The target was 6-carboxy-5,6,7,8-tetrahydropterin synthase from Rhodospirillales: MERFMDFTFVAAQRLTGVGADHPAAALHGHTFNGTLRLRGTPDAATDWVIDPADLKREIDAVLADIDHQYLNELPGLENPSTERLCGYLRDRLAQRLSAAGSVAVELWENPAVGCITEGHPA

The starting nanobody, numbered sequentially rather than by an antibody scheme, was: QVQLQESGGGLVQPGGSLRLSCIASGRTSSIDIIGWFRQVPGKERTFVSGIMWEDDNTYYVNSVKGRFTISRDRAKNTVYLQMNSLKPEDTAVYYCAAFLPGEEDPYWGQGTQVTVSS

Predicted starting complex, target first:
Amino acid sequence: MERFMDFTFVAAQRLTGVGADHPAAALHGHTFNGTLRLRGTPDAATDWVIDPADLKREIDAVLADIDHQYLNELPGLENPSTERLCGYLRDRLAQRLSAAGSVAVELWENPAVGCITEGHPA
Amino acid sequence: QVQLQESGGGLVQPGGSLRLSCIASGRTSSIDIIGWFRQVPGKERTFVSGIMWEDDNTYYVNSVKGRFTISRDRAKNTVYLQMNSLKPEDTAVYYCAAFLPGEEDPYWGQGTQVTVSS
Repeated sequence: MERFMDFTFVAAQRLTGVGADHPAAALHGHTFNGTLRLRGTPDAATDWVIDPADLKREIDAVLADIDHQYLNELPGLENPSTERLCGYLRDRLAQRLSAAGSVAVELWENPAVGCITEGHPA
Repeated sequence: QVQLQESGGGLVQPGGSLRLSCIASGRTSSIDIIGWFRQVPGKERTFVSGIMWEDDNTYYVNSVKGRFTISRDRAKNTVYLQMNSLKPEDTAVYYCAAFLPGEEDPYWGQGTQVTVSS
């Protein structure tokens, strides 16, 4: 069974590997939209993979570190491409949700462009 | 071409407050983000806070989040940095910078000194 929850945050960034003349090398911001997907077995008592309130709490805890932030000064996000950021979110959410199942994250830098990655147990 | 003028720097005691202003002129409709940077002698300029020109989304470095607030007055093309709960480590020259799409190098103001004396 797969439980999902949409989320959003805003962040500023520069990409460091793209060359000085590339538009992404300049400081810019995005509204990121994403979806957490959690694949697990529903609990016998509740028939939930996870309590939706607990899922929201865990997502919000991870987002608090990056929302309204300049990403480049955060450890692990020195070159914060959407691919790196998607993997960063997947890894942190997988760690917090490991007891409930396996995690996949979709992350959209705009309505047309995004990345998807799946978590693996550490 | 964009020109920026900062003001509002000064000497303040720890725990005090200052409000910086940055007046933008020239091709201001082309601005993507206006940001505040700060520099301690012998070190590089570092990001403090920024505001998106189109939607007023705000961004902060972690060390100032919750203490500093960036805002703007659209009619005056002015960006403000309200600095509360100031600490000696906030002592620096503060620069306003305007980033335009497709231009890596921003337009800089002249800087304004903020000194938090212990």

All structures and binding effects described here were computed, not measured.

The first step, F99W, enlarged a CDR3 ring that rested against target L27. Predicted binding was unchanged, and the starting design remained the incumbent. Tryptophan reached target A26 as well as L27, but binder N57 lost target V10, so gains and losses may have cancelled.

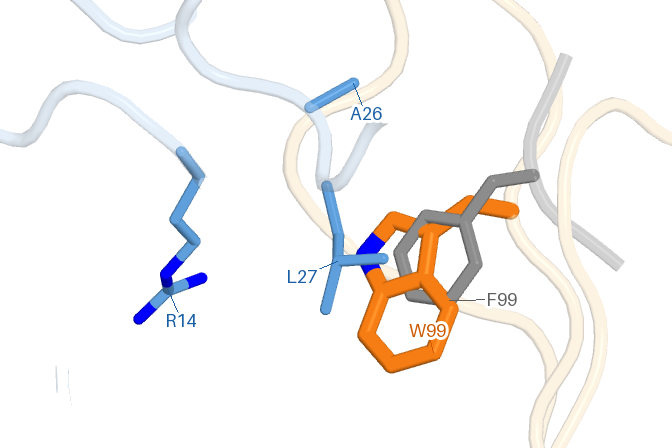
F99W beside target A26 and L27, with the old side chain gray, the new one orange and target residues blue. Dashes in these pictures mark polar contacts in a single prediction; a bond that most other predictions lack is treated as absent in the text.

E104P replaced a CDR3 glutamate that lay against target A20. The modelled interface improved, and the edit was kept. Proline met target D21 instead. Removing a negative charge near that aspartate may have helped, as may stiffening the binder's loop.

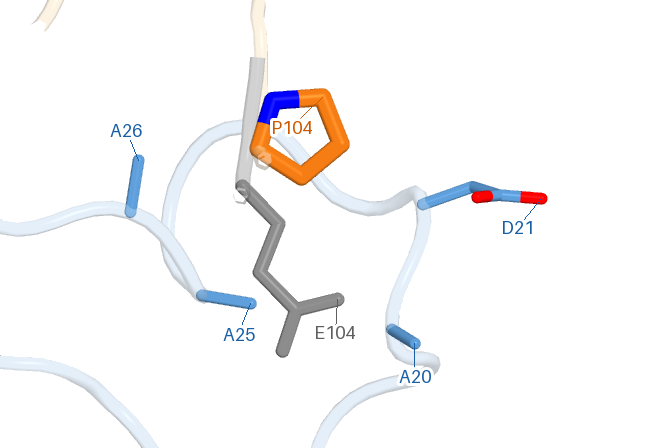
E104P near target A20 and D21.

I33F+N57S changed a CDR1 isoleucine touching target L27 and H28 and a CDR2 asparagine touching target V10. The variant was far less likely to bind, by the model, and was dropped. It could not be placed reliably on the target. Crowding by the ring and lost reach toward V10 were both plausible, but could not be separated.

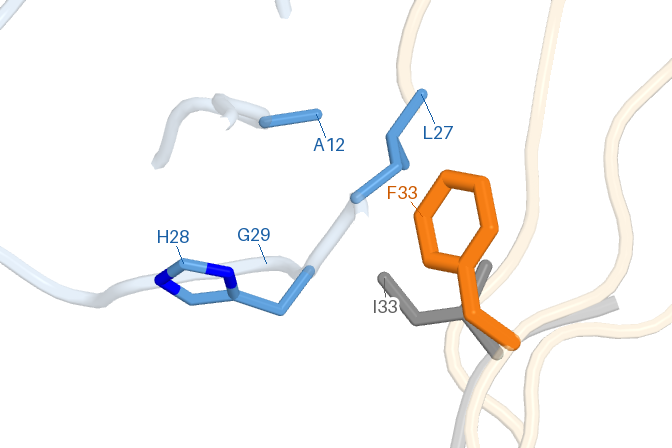
I33F beside target L27 and H28.

I33T+P104R altered the same isoleucine and the proline next to target D21. Predicted binding was reduced, and the incumbent stayed. Threonine held target L27 but lost H28, while arginine lay against target A20 and A25. The smaller, more polar threonine may have filled its site poorly, or the loop may have missed its proline.

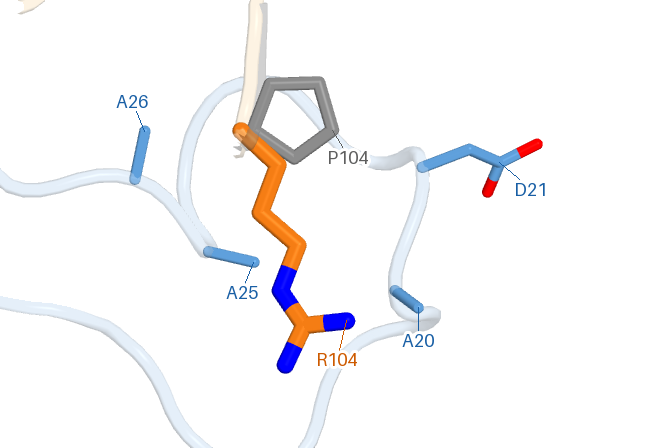
P104R near target A20, D21 and A25.

F99M+L100Y exchanged the ring on target L27 for a flexible chain and changed a CDR3 neighbour with no lasting target contact. The pair was predicted to bind better and was carried forward. Methionine still touched L27, and tyrosine found no steady partner. Binder M52 gained target G29 while binder Y59 lost target H68, a trade that did not clearly explain the benefit.

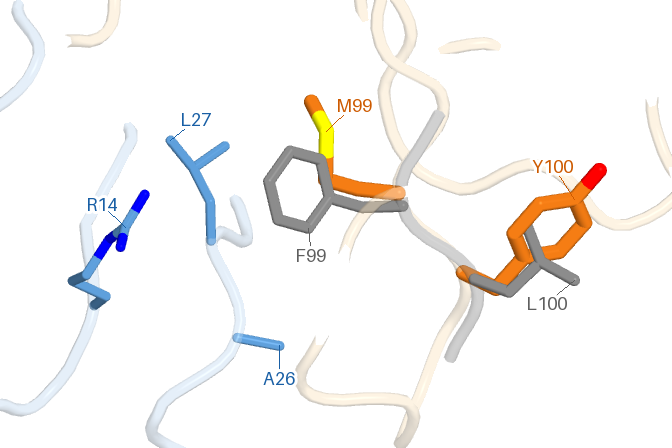
F99M+L100Y with target A26 and L27.

Next, M52D+M99Y replaced two methionines, one in CDR2 against target G29 and the other against target L27. The modelled interface improved, making this the incumbent. Aspartate only grazed G29, tyrosine kept L27, and binder Y59 picked up target G29 and H68. A shorter residue at 52 may have let Y59 settle closer, though neither edit was tested alone.

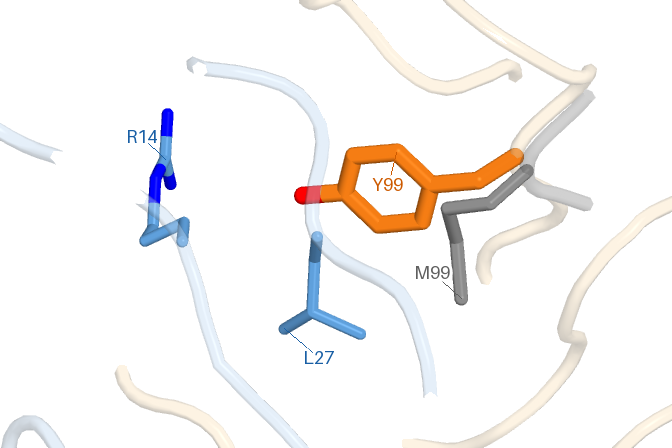
M99Y beside target R14 and L27.

D32G removed a CDR1 side chain that just brushed target H28. Predicted binding was unchanged, and the edit was not adopted. Glycine made no stable contact and binder Y59 lost target G29, so the aspartate seemed to contribute little overall.

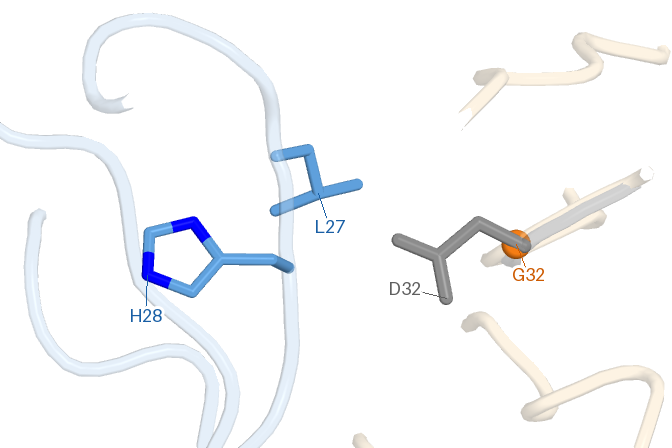
D32G near target L27 and H28.

P104Y put an aromatic ring in place of the proline, which by then touched target A20, D21 and A25. The variant was about as likely to bind, by the model, and proline stayed. Tyrosine covered the two alanines but not D21, its larger surface perhaps making up for what was lost.

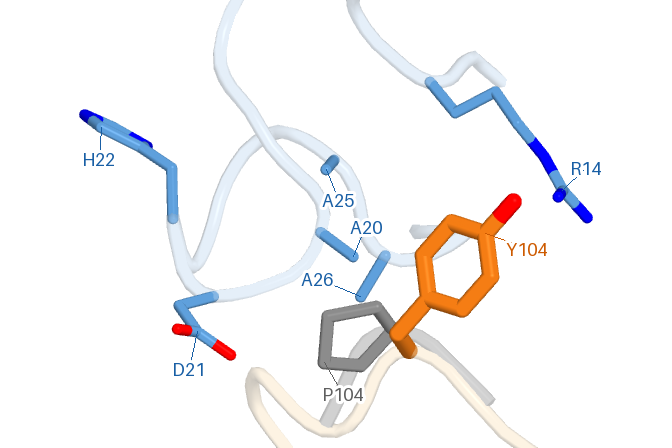
P104Y with target A20, D21 and A25.

D32G+Y99W+P106G changed the aspartate skimming target H28, the tyrosine on target L27 and a CDR3 proline without a steady contact. This design was predicted to bind better and became the incumbent. Tryptophan spanned target A26 and L27, while neither glycine engaged the target. In the binder's framework, F37 gained target L27 and V61 gained target Y70. Because D32G and a tryptophan at 99 had each been neutral earlier, the gain may have depended on P106G or on the combination, with a looser loop perhaps seating the larger ring.

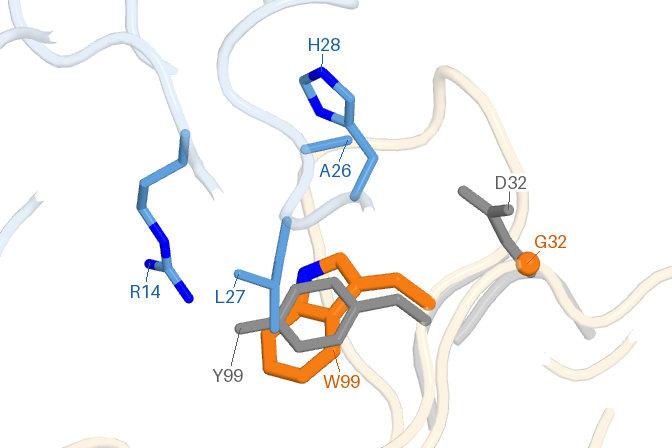
Y99W and D32G beside target A26, L27 and H28.

W99I+P104W shrank the residue covering target A26 and L27 and enlarged the one against target D21 and A25. The modelled interface deteriorated, and both edits were discarded. Isoleucine reached only L27, and the new tryptophan merely skimmed target A20 and A26. Hydrogen bonds gained elsewhere apparently did not offset the thinner packing, which included lost contacts with target H68 and Y70.

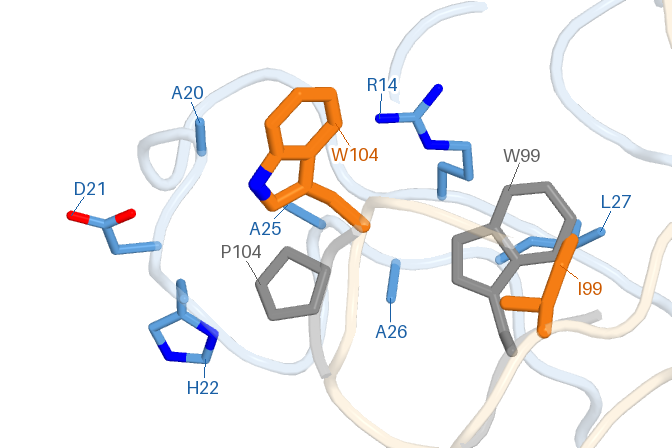
W99I+P104W with target A20, A26 and L27.

T58N+Y59N fell in CDR2, where the threonine's backbone hydrogen-bonded to target H68 and the tyrosine lay across target V10, A11, A12, G29 and H68. Predicted binding was greatly reduced, and the incumbent stood. No dependable bound arrangement emerged. Losing the broad ring was the likelier cause, since asparagine cannot cover as much surface, but the edits were not separated.

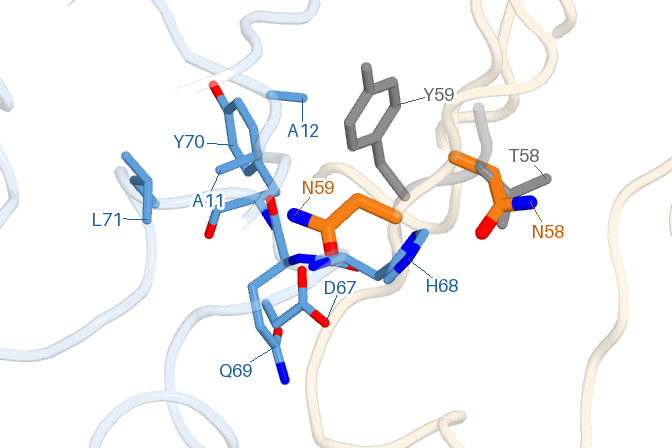
T58N+Y59N laid onto the earlier design's pose, near target A11, A12 and H68.

D52I+G102Y put larger, more hydrophobic residues at two glancing contacts, the aspartate by target G29 and a CDR3 glycine by target P23 and A26. The variant was predicted to bind far worse and was set aside. Tyrosine packed against P23, and isoleucine still hardly met G29. Binder I33, N57 and V61 lost target H28, V10 and Y70, respectively, suggesting that added bulk had shifted the nanobody.

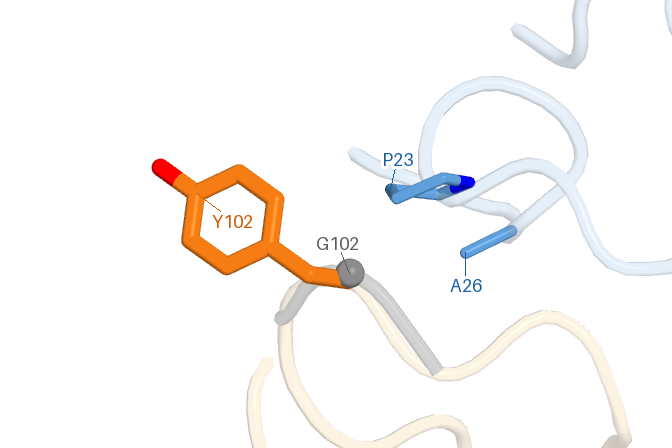
G102Y beside target P23 and A26.

T58V swapped a hydroxyl for a methyl on the residue bonded to target H68. Predicted binding was unchanged, and threonine was retained. Valine made the same hydrogen bond, as expected of an interaction that runs through the backbone.

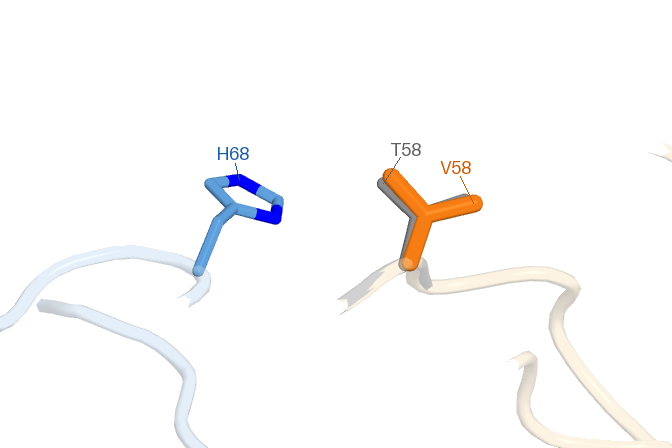
T58V next to target H68.

P104F placed a phenyl ring where proline touched target D21 and A25. The design was less likely to bind, by the model, and was not kept. Phenylalanine met target A20 and A25, and binder W99 lost target A26. Tyrosine had been tolerated here before W99 was present, so the cost may have come from disturbing the tryptophan or from lacking the hydroxyl.

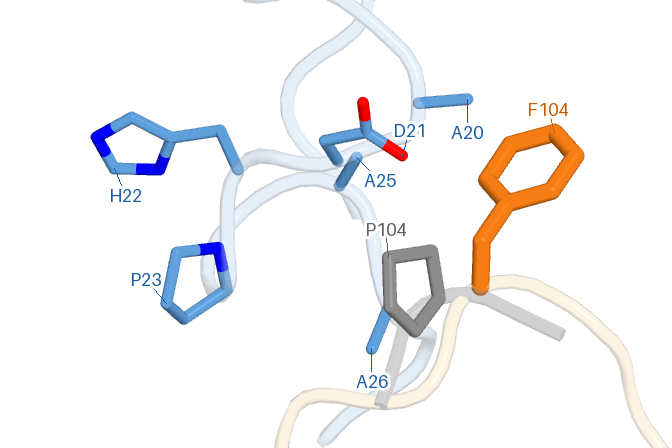
P104F near target A20, D21, A25 and A26.

N57G stripped away the side chain resting on target V10. The modelled interface deteriorated sharply, and asparagine stayed. Glycine held no lasting contact, and binder V61 lost target Y70. This single edit suggested that the asparagine mattered for packing against the target's strand, for holding CDR2 in shape, or both.

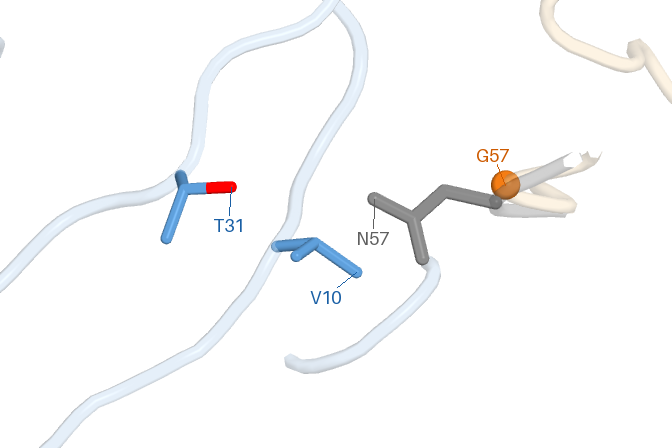
N57G beside target V10 and T31.

Y59F+G102P removed the hydroxyl from the tyrosine spanning target V10 to A12, G29 and H68, and put proline in place of the glycine near target P23 and A26. Predicted binding was much reduced, leaving the incumbent in place. Phenylalanine kept all those partners but G29, proline met P23, and binder V61 lost target Y70. These modest changes did not readily explain so large a drop; either the hydroxyl or glycine's backbone freedom may have been needed.

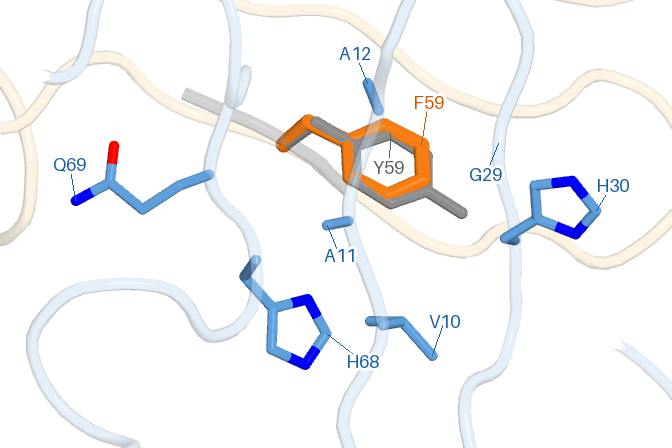
Y59F with target V10, A12, G29 and H68.

D52E+W99F+G102D lengthened the aspartate near target G29, reduced the ring on target A26 and L27, and put a charge at the glycine by target P23 and A26. The variant was predicted to bind worse and was dropped. Glutamate still only brushed G29, phenylalanine touched target R14 and L27 but not A26, and the new aspartate met P23. Binder Y59, V61 and P104 also lost packing, suggesting a looser fit that could not be assigned to one edit.

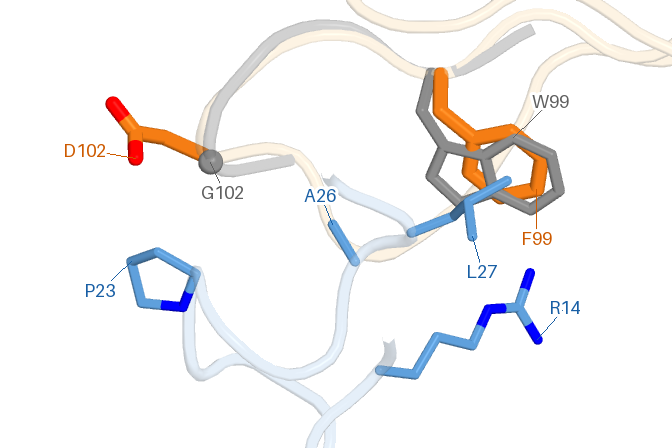
W99F and G102D near target R14, P23, A26 and L27.

Y59R+P104K put positive charges in place of the tyrosine across target V10 to A12, G29 and H68 and the proline against target D21 and A25. The design was far less likely to bind, by the model, and the incumbent remained. There was no trustworthy placement from which to read contacts. A flexible, charged arginine probably suited the tyrosine's largely nonpolar site poorly, although lysine may have contributed.

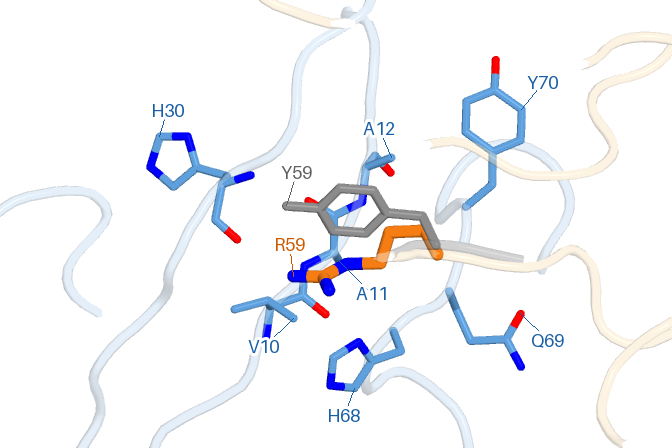
Y59R laid onto the earlier design's pose, beside target V10, A11, A12 and H68.

The best design overall came from the ninth step and differed from the start by D32G+M52D+F99W+L100Y+E104P+P106G. It was predicted to bind far better than the starting nanobody, with a confidently modelled interface. Its sequence was: QVQLQESGGGLVQPGGSLRLSCIASGRTSSIGIIGWFRQVPGKERTFVSGIDWEDDNTYYVNSVKGRFTISRDRAKNTVYLQMNSLKPEDTAVYYCAAWYPGEPDGYWGQGTQVTVSS

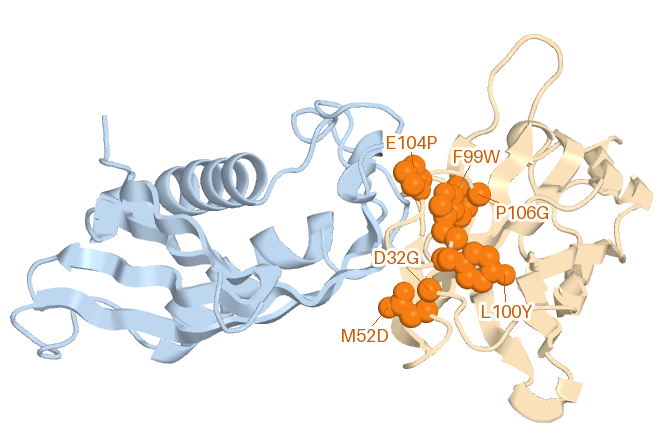
The final complex, with the target pale blue, the binder pale orange and side chains that differ from the start as orange spheres.

Against this target, the predictions favored an intact CDR2 and adjoining framework: tyrosine at binder 59 across the target's V10 to A12 strand, and asparagine at 57 against V10. Binder T58, Y60, N62 and K65 supplied hydrogen bonds to the target's D67 to Y70 loop, with valine serving equally at 58. They also favored a hydrophobic surround for target L27, formed by binder I33, F37, F47 and W99, although tryptophan came out ahead only alongside other edits. At the edges, the preferred design had proline at binder 104, a short aspartate at 52 and glycine at 102. The model disfavored glycine at 57 and phenylalanine at 104, as well as combinations that replaced Y59 or I33 or added bulk at 52 and 102, even when these created new contacts.